Student: The target is the Thoeris protein ThsB TIR-like domain-containing protein from Methanobacteriales: MFQEDEIIYHLFISHNGEGDEEYLTFIQRLIEARNFEWEDHGIPGKNSSEDLRKQIEPAEVVIILAGLYARHHDLIQEQVNIALKLGKPMVLIRPYGMEEVPEELEKISSGVVGWNRVCIVERIQESLEEE

The starting nanobody, numbered sequentially along its chain, is: EVQLVESGGGTVQPGGSLRLSCEVSGTTLPIFRMGWDRQAPGKQRELVATIFRNGVTLYADSVKGRFAISRDKDKNTVYLEMNNLKPEDTAVYYCDVLLGTETPITRRDSWGQGTQVTVSS

Structure prediction before any mutation:
């Protein structure tokens, strides 16, 4: 039977590879969210500029994990730069267990949020409404 | 097309143990993540345990130290070892998967029928 349509949020979640614990914990937070259907167009491990553009272009919201940025600056900065070029709203996720984010990321984000699943979903939804 | 078959539920006394199994079939796509949810009567469904393709595991706080998730690398089968069971663990337990590597990682809308776990005296 065809399932009734829900809004599906097309995301790109910043990644370094499929084994980063911060990335996997974030995926788990999204799985825990109710009434929030999503697709992550990120493909961990596909890191060429062309691969990243193909991943970010279909996304409606780009999620930047500030902890990944701190640990893998150049790769995540490239993801940020592509998102900026493509005009994607960016939601910045505070490093797990920390309160501060890099000032350069905060300036270009549409918002900073912690690891609460309700707040994450709300910030994503709000970023689409602002655009 | 994707089929999930849960088994291993039952009735046990508090402090008892059960082992749940879930076999995934009907797909050739890599399984990025396998996991277990549960739903008690009148409550919302909650995530219990997750295992990712790379072997990383995550657990709900309420089950840490008592439950262990694992998978059989040669089969598309995930297990949940449940020890020191408590009445509040009573629920229907569901298996679920995320598929994808070269495609978007998507939540699969195919859920198993669940397996009942009842912890009572």
């Amino acid at each position: 039977m065809f399932q009734e349509d829900e809004i599906i949020y097309h995301l790109f979640i910043s990644h370094n590879g499929e084994g980063d614990e911060e990335y996997l914990t974030f995926i788990q937070r999204l799985i825990e969210a109710r009434n929030f259907e999503w697709e992550d167009h990120g493909i961990p491990g596909k890191n060429s500029s062309e691969d990243l553009r193909k991943q970010i272009e279909p996304a409606e919201v780009v999620i930047i994990l500030a902890g990944l940025y701190a640990r893998h600056h150049d790769l995540i900065q490239e993801q940020v730069n592509i998102a900026l070029k493509l005009g994607k709203p960016m939601v910045l996720i505070r490093p797990y267990g920390m309160e501060e984010v890099p000032e350069e990321l905060e300036k270009i984000s549409s918002g900073v949020v912690g690891w609460n699943r309700v707040c994450i979903v709300e910030r994503i939804q709000e970023s689409l409404e602002e655009e | 097309e994707v089929q999930l078959v849960e088994s291993g539920g039952g009735t046990v006394q508090p402090g008892g143990s059960l082992r749940l199994s879930c076999e995934v079939s009907g797909t050739t796509l890599p399984i990025f993540r396998m996991g277990w949810d549960r739903q008690a009567p009148g409550k919302q469904r909650e995530l219990v345990a997750t295992i990712f393709r790379n072997g990383v595991t995550l657990y709900a706080d309420s089950v840490k130290g008592r439950f262990a998730i694992s998978r059989d690398k040669d089969k598309n089968t995930v297990y949940l070892e449940m020890n020191n069971l408590k009445p509040e663990d009573t629920a229907v337990y569901y298996c679920d998967v995320l598929l994808g590597t070269e495609t978007p990682i998507t939540r699969r809308d195919s859920w198993g029928q669940g397996t009942q776990v009842t912890v009572s005296s």

Tutor: Every structure and outcome here is a computed prediction, with no lab measurement behind it.

Student: The first trial pairs R53K in CDR2 with P104T in CDR3. Arg53 forms a salt bridge with target Glu18, and Pro104 rests against target His41. Would you expect these mutations to loosen the binder's hold?

Tutor: No, the predicted hold is about unchanged. Thr104 still meets His41, but Lys53 finds no steady partner. Binder Phe32 leaves target Glu18 and Leu24, while binder Trp111 reaches target Arg34, perhaps compensating. The starting design remains the parent.

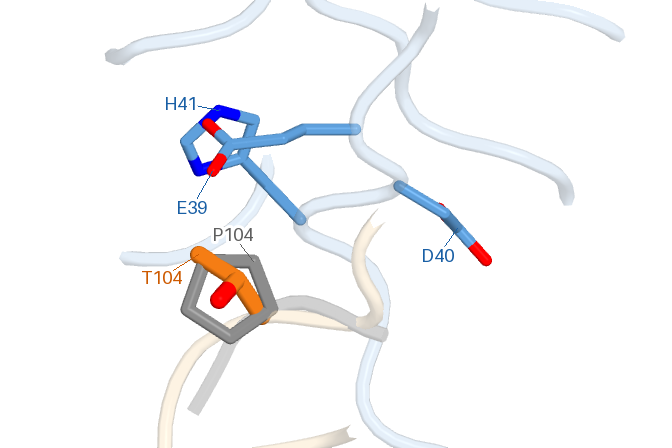
P104T beside target Glu39, Asp40 and His41, with the old side chain gray, the new one orange and target residues blue. These views use one predicted model apiece and draw its polar contacts as dashes; only those that persist from model to model count as bonds in the text.

Student: Glu102 in CDR3 forms a salt bridge with target Lys46. Does E102W damage binding?

Tutor: It does; predicted binding suffers. The variant has no reliable placement, so its contacts are unknown. Losing the charge pair is a plausible cause.

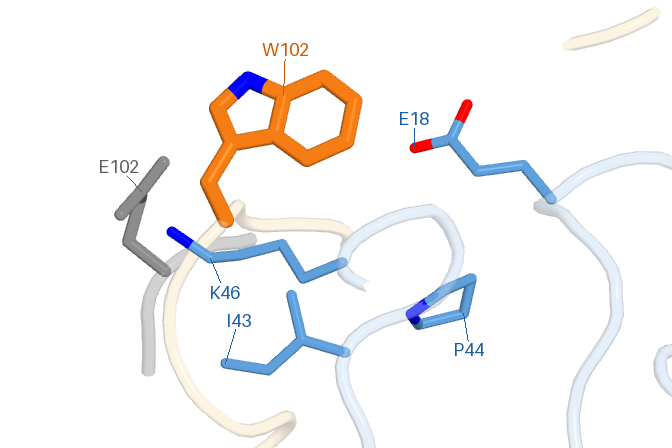
E102W near target Ile43, Pro44 and Lys46.

Student: E102K reverses that charge, and comes with I105L in CDR3, where Ile105 hydrogen-bonds to target Asp40, backbone to backbone. I only have budget for variants that improve binding. Does this qualify?

Tutor: It doesn't; predicted binding goes down, and the docking is uncertain. Lys102 might repel Lys46, but its effect cannot be separated from that of Leu105.

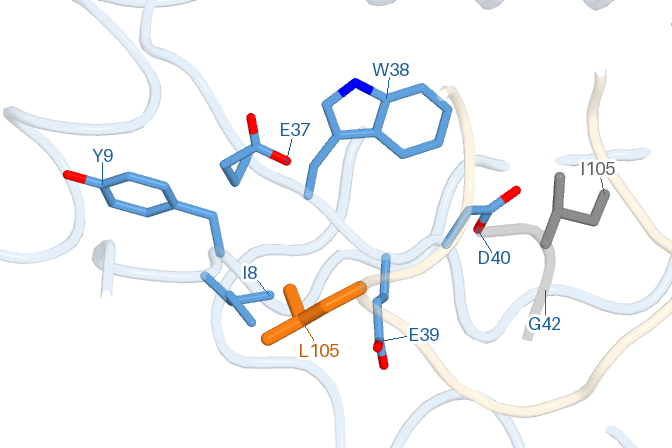
I105L overlaid on the parent's pose, near target Trp38, Glu39 and Asp40.

Student: Now R33K accompanies E102W. Arg33 in CDR1 lies against target Ile31, and Glu102 pairs with Lys46. Does binding drop?

Tutor: Yes, it is predicted to drop, again without a dependable pose. E102W does that alone, so we learn little about Lys33.

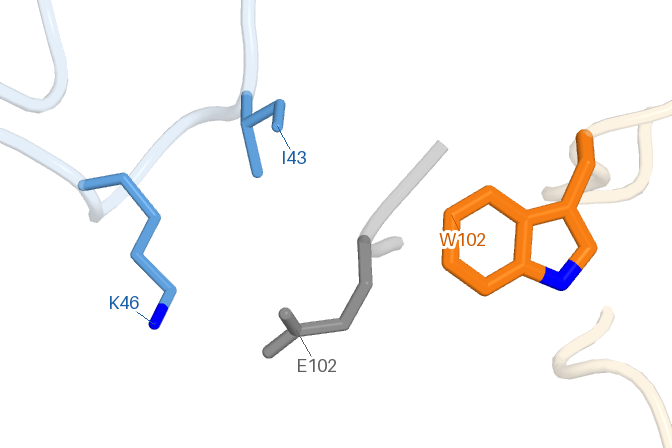
E102W overlaid on the parent's pose, near target Ile43 and Lys46.

Student: In CDR2, Thr50 hydrogen-bonds to target Gln28, and Leu58 leans on the same residue. Is the T50W and L58F variant stronger or weaker than the parent?

Tutor: Weaker, by prediction, with no trustworthy binding arrangement. Tryptophan removes the threonine hydroxyl and may crowd this target helix, though neither mutation is isolated here.

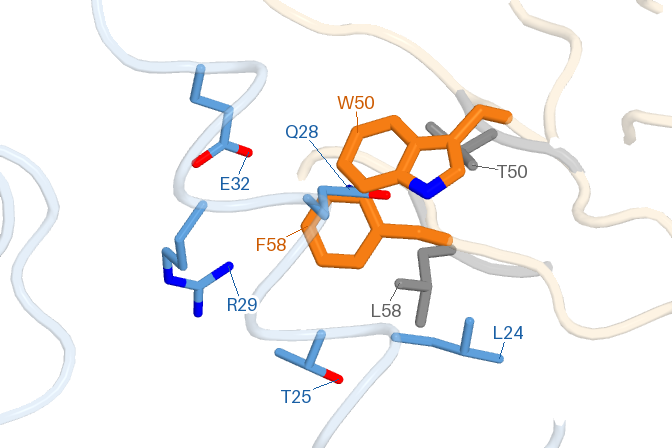
T50W and L58F overlaid on the parent's pose, near target Leu24, Thr25, Gln28 and Glu32.

Student: Asp109 in CDR3 has no lasting contact with the target. Would D109K strengthen the grip?

Tutor: No, the modelled grip weakens and the pose becomes uncertain. The contacts don't explain why; Asp109 might help shape its own loop.

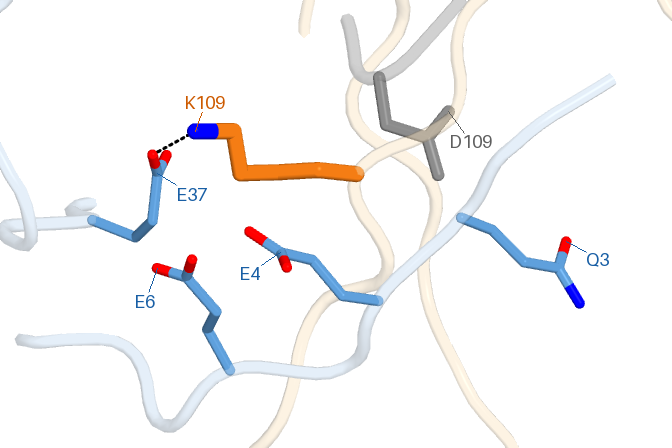
D109K with target Gln3, Glu4, Glu6 and Glu37.

Student: Back to Pro104, against target His41. Would you expect P104G to loosen the hold?

Tutor: No, it tightens the predicted hold, and this becomes the parent. Gly104 only skims the target loop from Asp40 to Ile43, and binder Thr106 eases off target Glu39. With no added packing, the benefit may come from backbone freedom, which proline restricts and glycine allows.

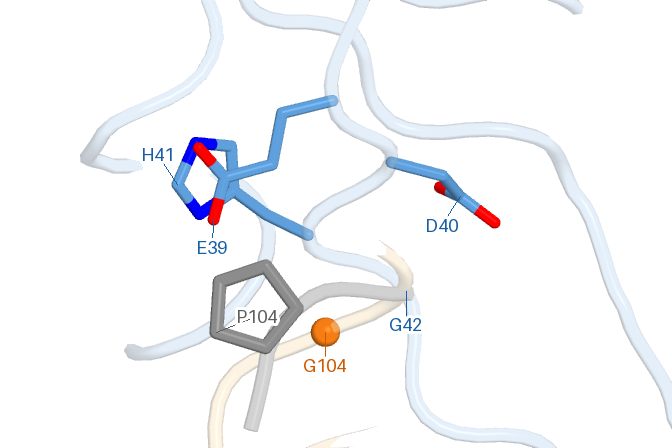
P104G beside target Glu39, Asp40, His41 and Gly42.

Student: Gly100, also in CDR3, has no steady target partner. Assess whether G100L damages binding.

Tutor: It doesn't; predicted binding improves greatly, so Leu100 is carried forward. It only brushes target Ile43, but binder Leu47 gains contact with target Ile31, and binder Phe52 with target Ile27. Leucine may steady the loop and seat the binder better on that hydrophobic helix face.

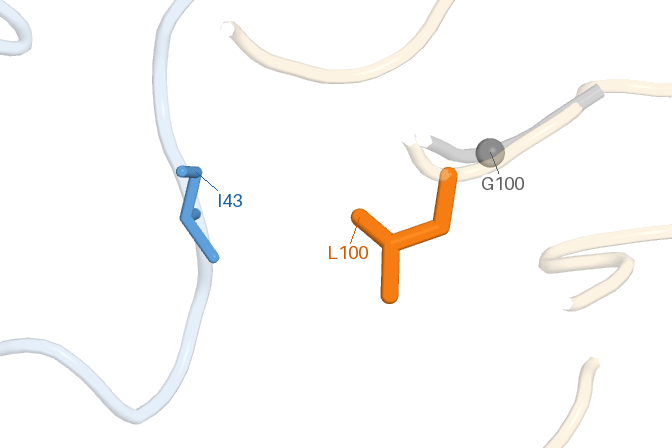
G100L near target Ile43.

Student: Thr106 in CDR3 now just grazes target Glu39. Does T106E earn a place in my budget for improvements?

Tutor: It doesn't; computed binding goes down. Glu106 presses against Glu39, and repulsion between the negative charges probably outweighs a new contact between binder Ile105 and target Pro44.

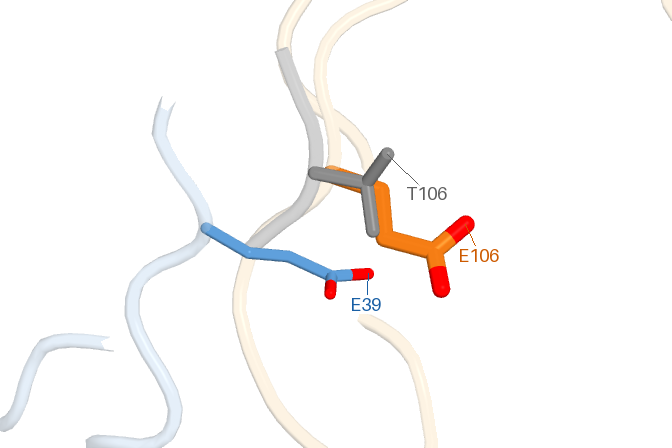
T106E beside target Glu39.

Student: Ile105 has that backbone hydrogen bond to target Asp40. Judge I105H: does binding drop?

Tutor: Yes, it drops sharply in the prediction. His105 hydrogen-bonds to target Glu39 and touches His41 and Ile43, but the pose shifts and binder Thr106 takes over the Asp40 bond. Binder Thr103 loses its backbone bond to His41, and Leu47 leaves target Ile31. The loop seems to slip out of register.

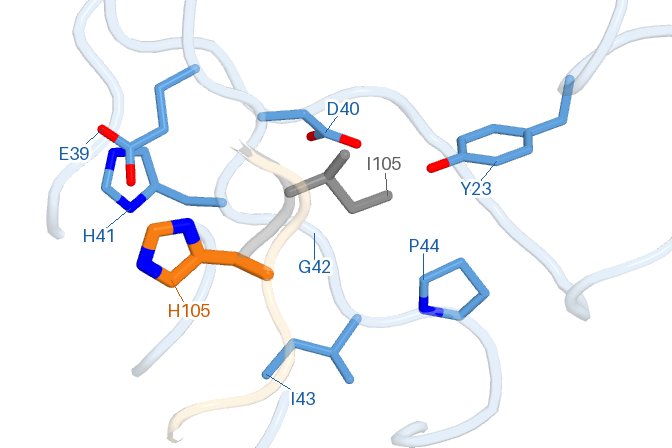
I105H among target Glu39, Asp40, His41 and Ile43.

Student: Asn54 in CDR2 sits lightly against target Glu18, Gly19 and Leu24. Is N54F stronger or weaker than the parent?

Tutor: Much weaker, as modelled. Phe54 lies against Glu18 and binder Thr103 gains a hydrogen bond to target Glu39, but Leu47 again loses Ile31. A bulky, oily ring probably suits this acidic edge poorly.

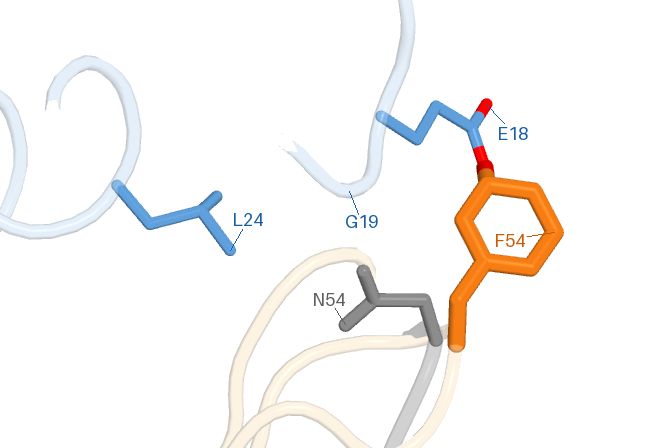
N54F near target Glu18, Gly19 and Leu24.

Student: Phe32 in CDR1 contacts target Leu24, and Gly104 skims target Asp40 to Ile43. Would F32T with G104F strengthen the grip?

Tutor: No, the predicted grip is far weaker. Thr32 has no steady contact. Phe104 meets target Glu39 and His41, and Leu100 settles onto Ile43, but Leu47 comes off Ile31. Lost aromatic packing, lost loop flexibility or both could be responsible.

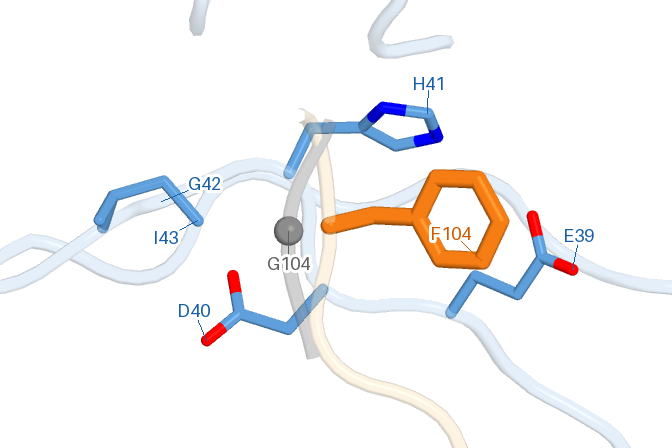
G104F beside target Glu39, Asp40, His41 and Ile43.

Student: In CDR2, Val56 touches target Leu24 and Leu58 touches target Gln28. Would you expect V56R with L58F to loosen the hold?

Tutor: No, the computed hold tightens, and both mutations join the parent. Arg56 keeps Leu24 and adds a salt bridge to target Glu21, while Phe58 spans target Thr25 and Gln28. Binder Thr50 nestles against Gln28 as Leu47 leaves it. Charge pairing and broader packing may both help. This also suggests T50W was the trouble in the earlier L58F pair, although the parent differed.

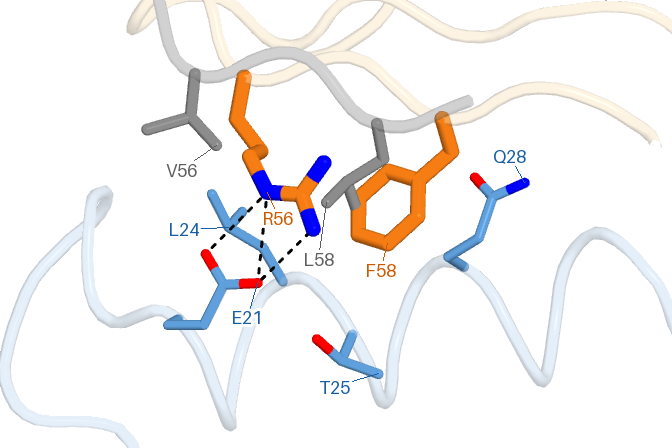
V56R and L58F along target Glu21, Leu24, Thr25 and Gln28.

Student: With Phe58 covering target Thr25 and Gln28, does F58Q damage binding?

Tutor: It does; predicted binding suffers badly. Gln58 hydrogen-bonds to Gln28, but the ring's packing is gone, as are binder Leu47's contact with Ile31 and Phe52's with Ile27. A broad nonpolar surface appears more valuable here than a hydrogen bond.

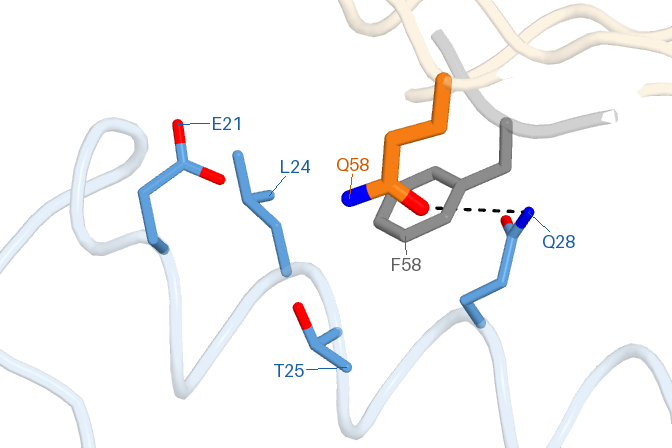
F58Q near target Glu21, Leu24, Thr25 and Gln28.

Student: Arg33 in CDR1 lies against target Ile31. Does R33M qualify as an improvement?

Tutor: It doesn't; predicted binding is about flat, so the parent stays. Met33 keeps the Ile31 contact, though binder Arg56 no longer nestles against target Glu21. Position 33 seems to contribute through its long nonpolar stretch more than its charge.

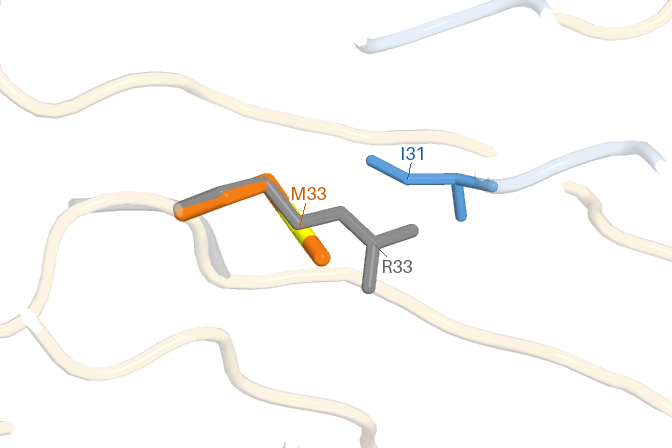
R33M beside target Ile31.

Student: Judge I105W, replacing the isoleucine whose backbone bonds to target Asp40. Does binding drop?

Tutor: Yes, predicted binding drops. Trp105 keeps that bond, hydrogen-bonds to target Tyr23 and rests on Asp40 and Pro44. Elsewhere, target Arg34 gains a salt bridge with binder Asp37 but also comes near the like-charged binder Arg107. That repulsion or the ring's bulk may be the cost; the contacts don't settle it.

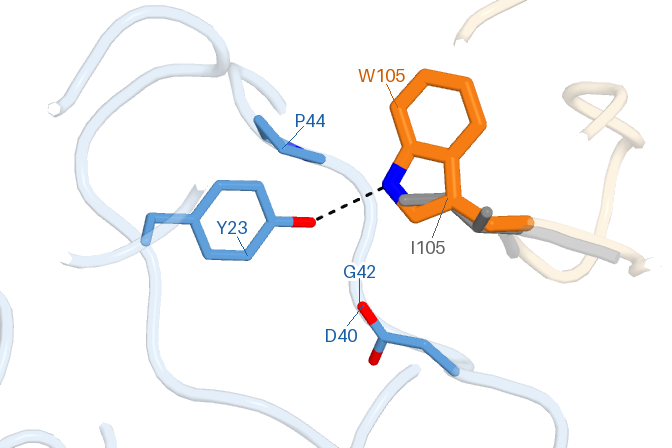
I105W among target Tyr23, Asp40, Gly42 and Pro44.

Student: Which design is best overall?

Tutor: The one carrying V56R, L58F, G100L and P104G, which has a confidently modelled interface and is predicted to bind far better than the start: EVQLVESGGGTVQPGGSLRLSCEVSGTTLPIFRMGWDRQAPGKQRELVATIFRNGRTFYADSVKGRFAISRDKDKNTVYLEMNNLKPEDTAVYYCDVLLLTETGITRRDSWGQGTQVTVSS

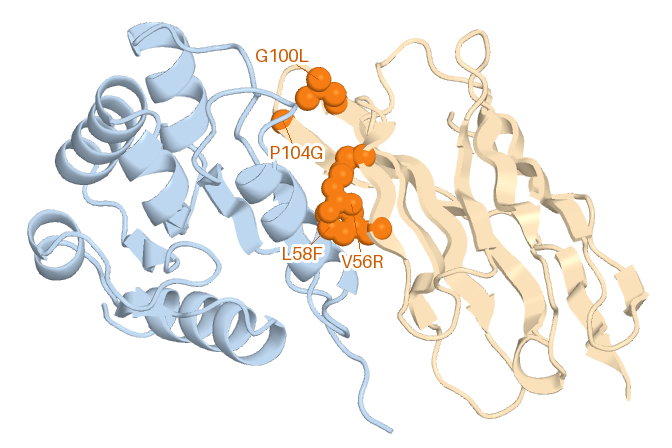
The final complex, with the target pale blue, the binder pale orange and side chains that differ from the start as orange spheres.

Student: So what does this target want from a binder?

Tutor: The predictions favor nonpolar cover over the target helix from Leu24 to Ile31, supplied by binder Phe32, Leu47, Phe52, Phe58 and Leu98, with arginine or methionine at 33. Leu47's contact with Ile31 disappears in every variant with a large predicted loss. Around that patch, they favor small, polar Thr50 bonding to target Gln28, and Arg53 and Arg56 facing target Glu18 and Glu21, although Lys53 is tolerated alongside Thr104.

In CDR3, they favor leucine at 100, glycine at 104 and isoleucine at 105, with the backbones of Thr103 and Ile105 bonding to target His41 and Asp40. Glu102 and Asp109 are best kept, though neither is among the final design's main contacts. Avoid a negative charge at 106 beside target Glu39, rings at 54 or 105, probably tryptophan at 50, and trading the ring at 58 for a polar side chain.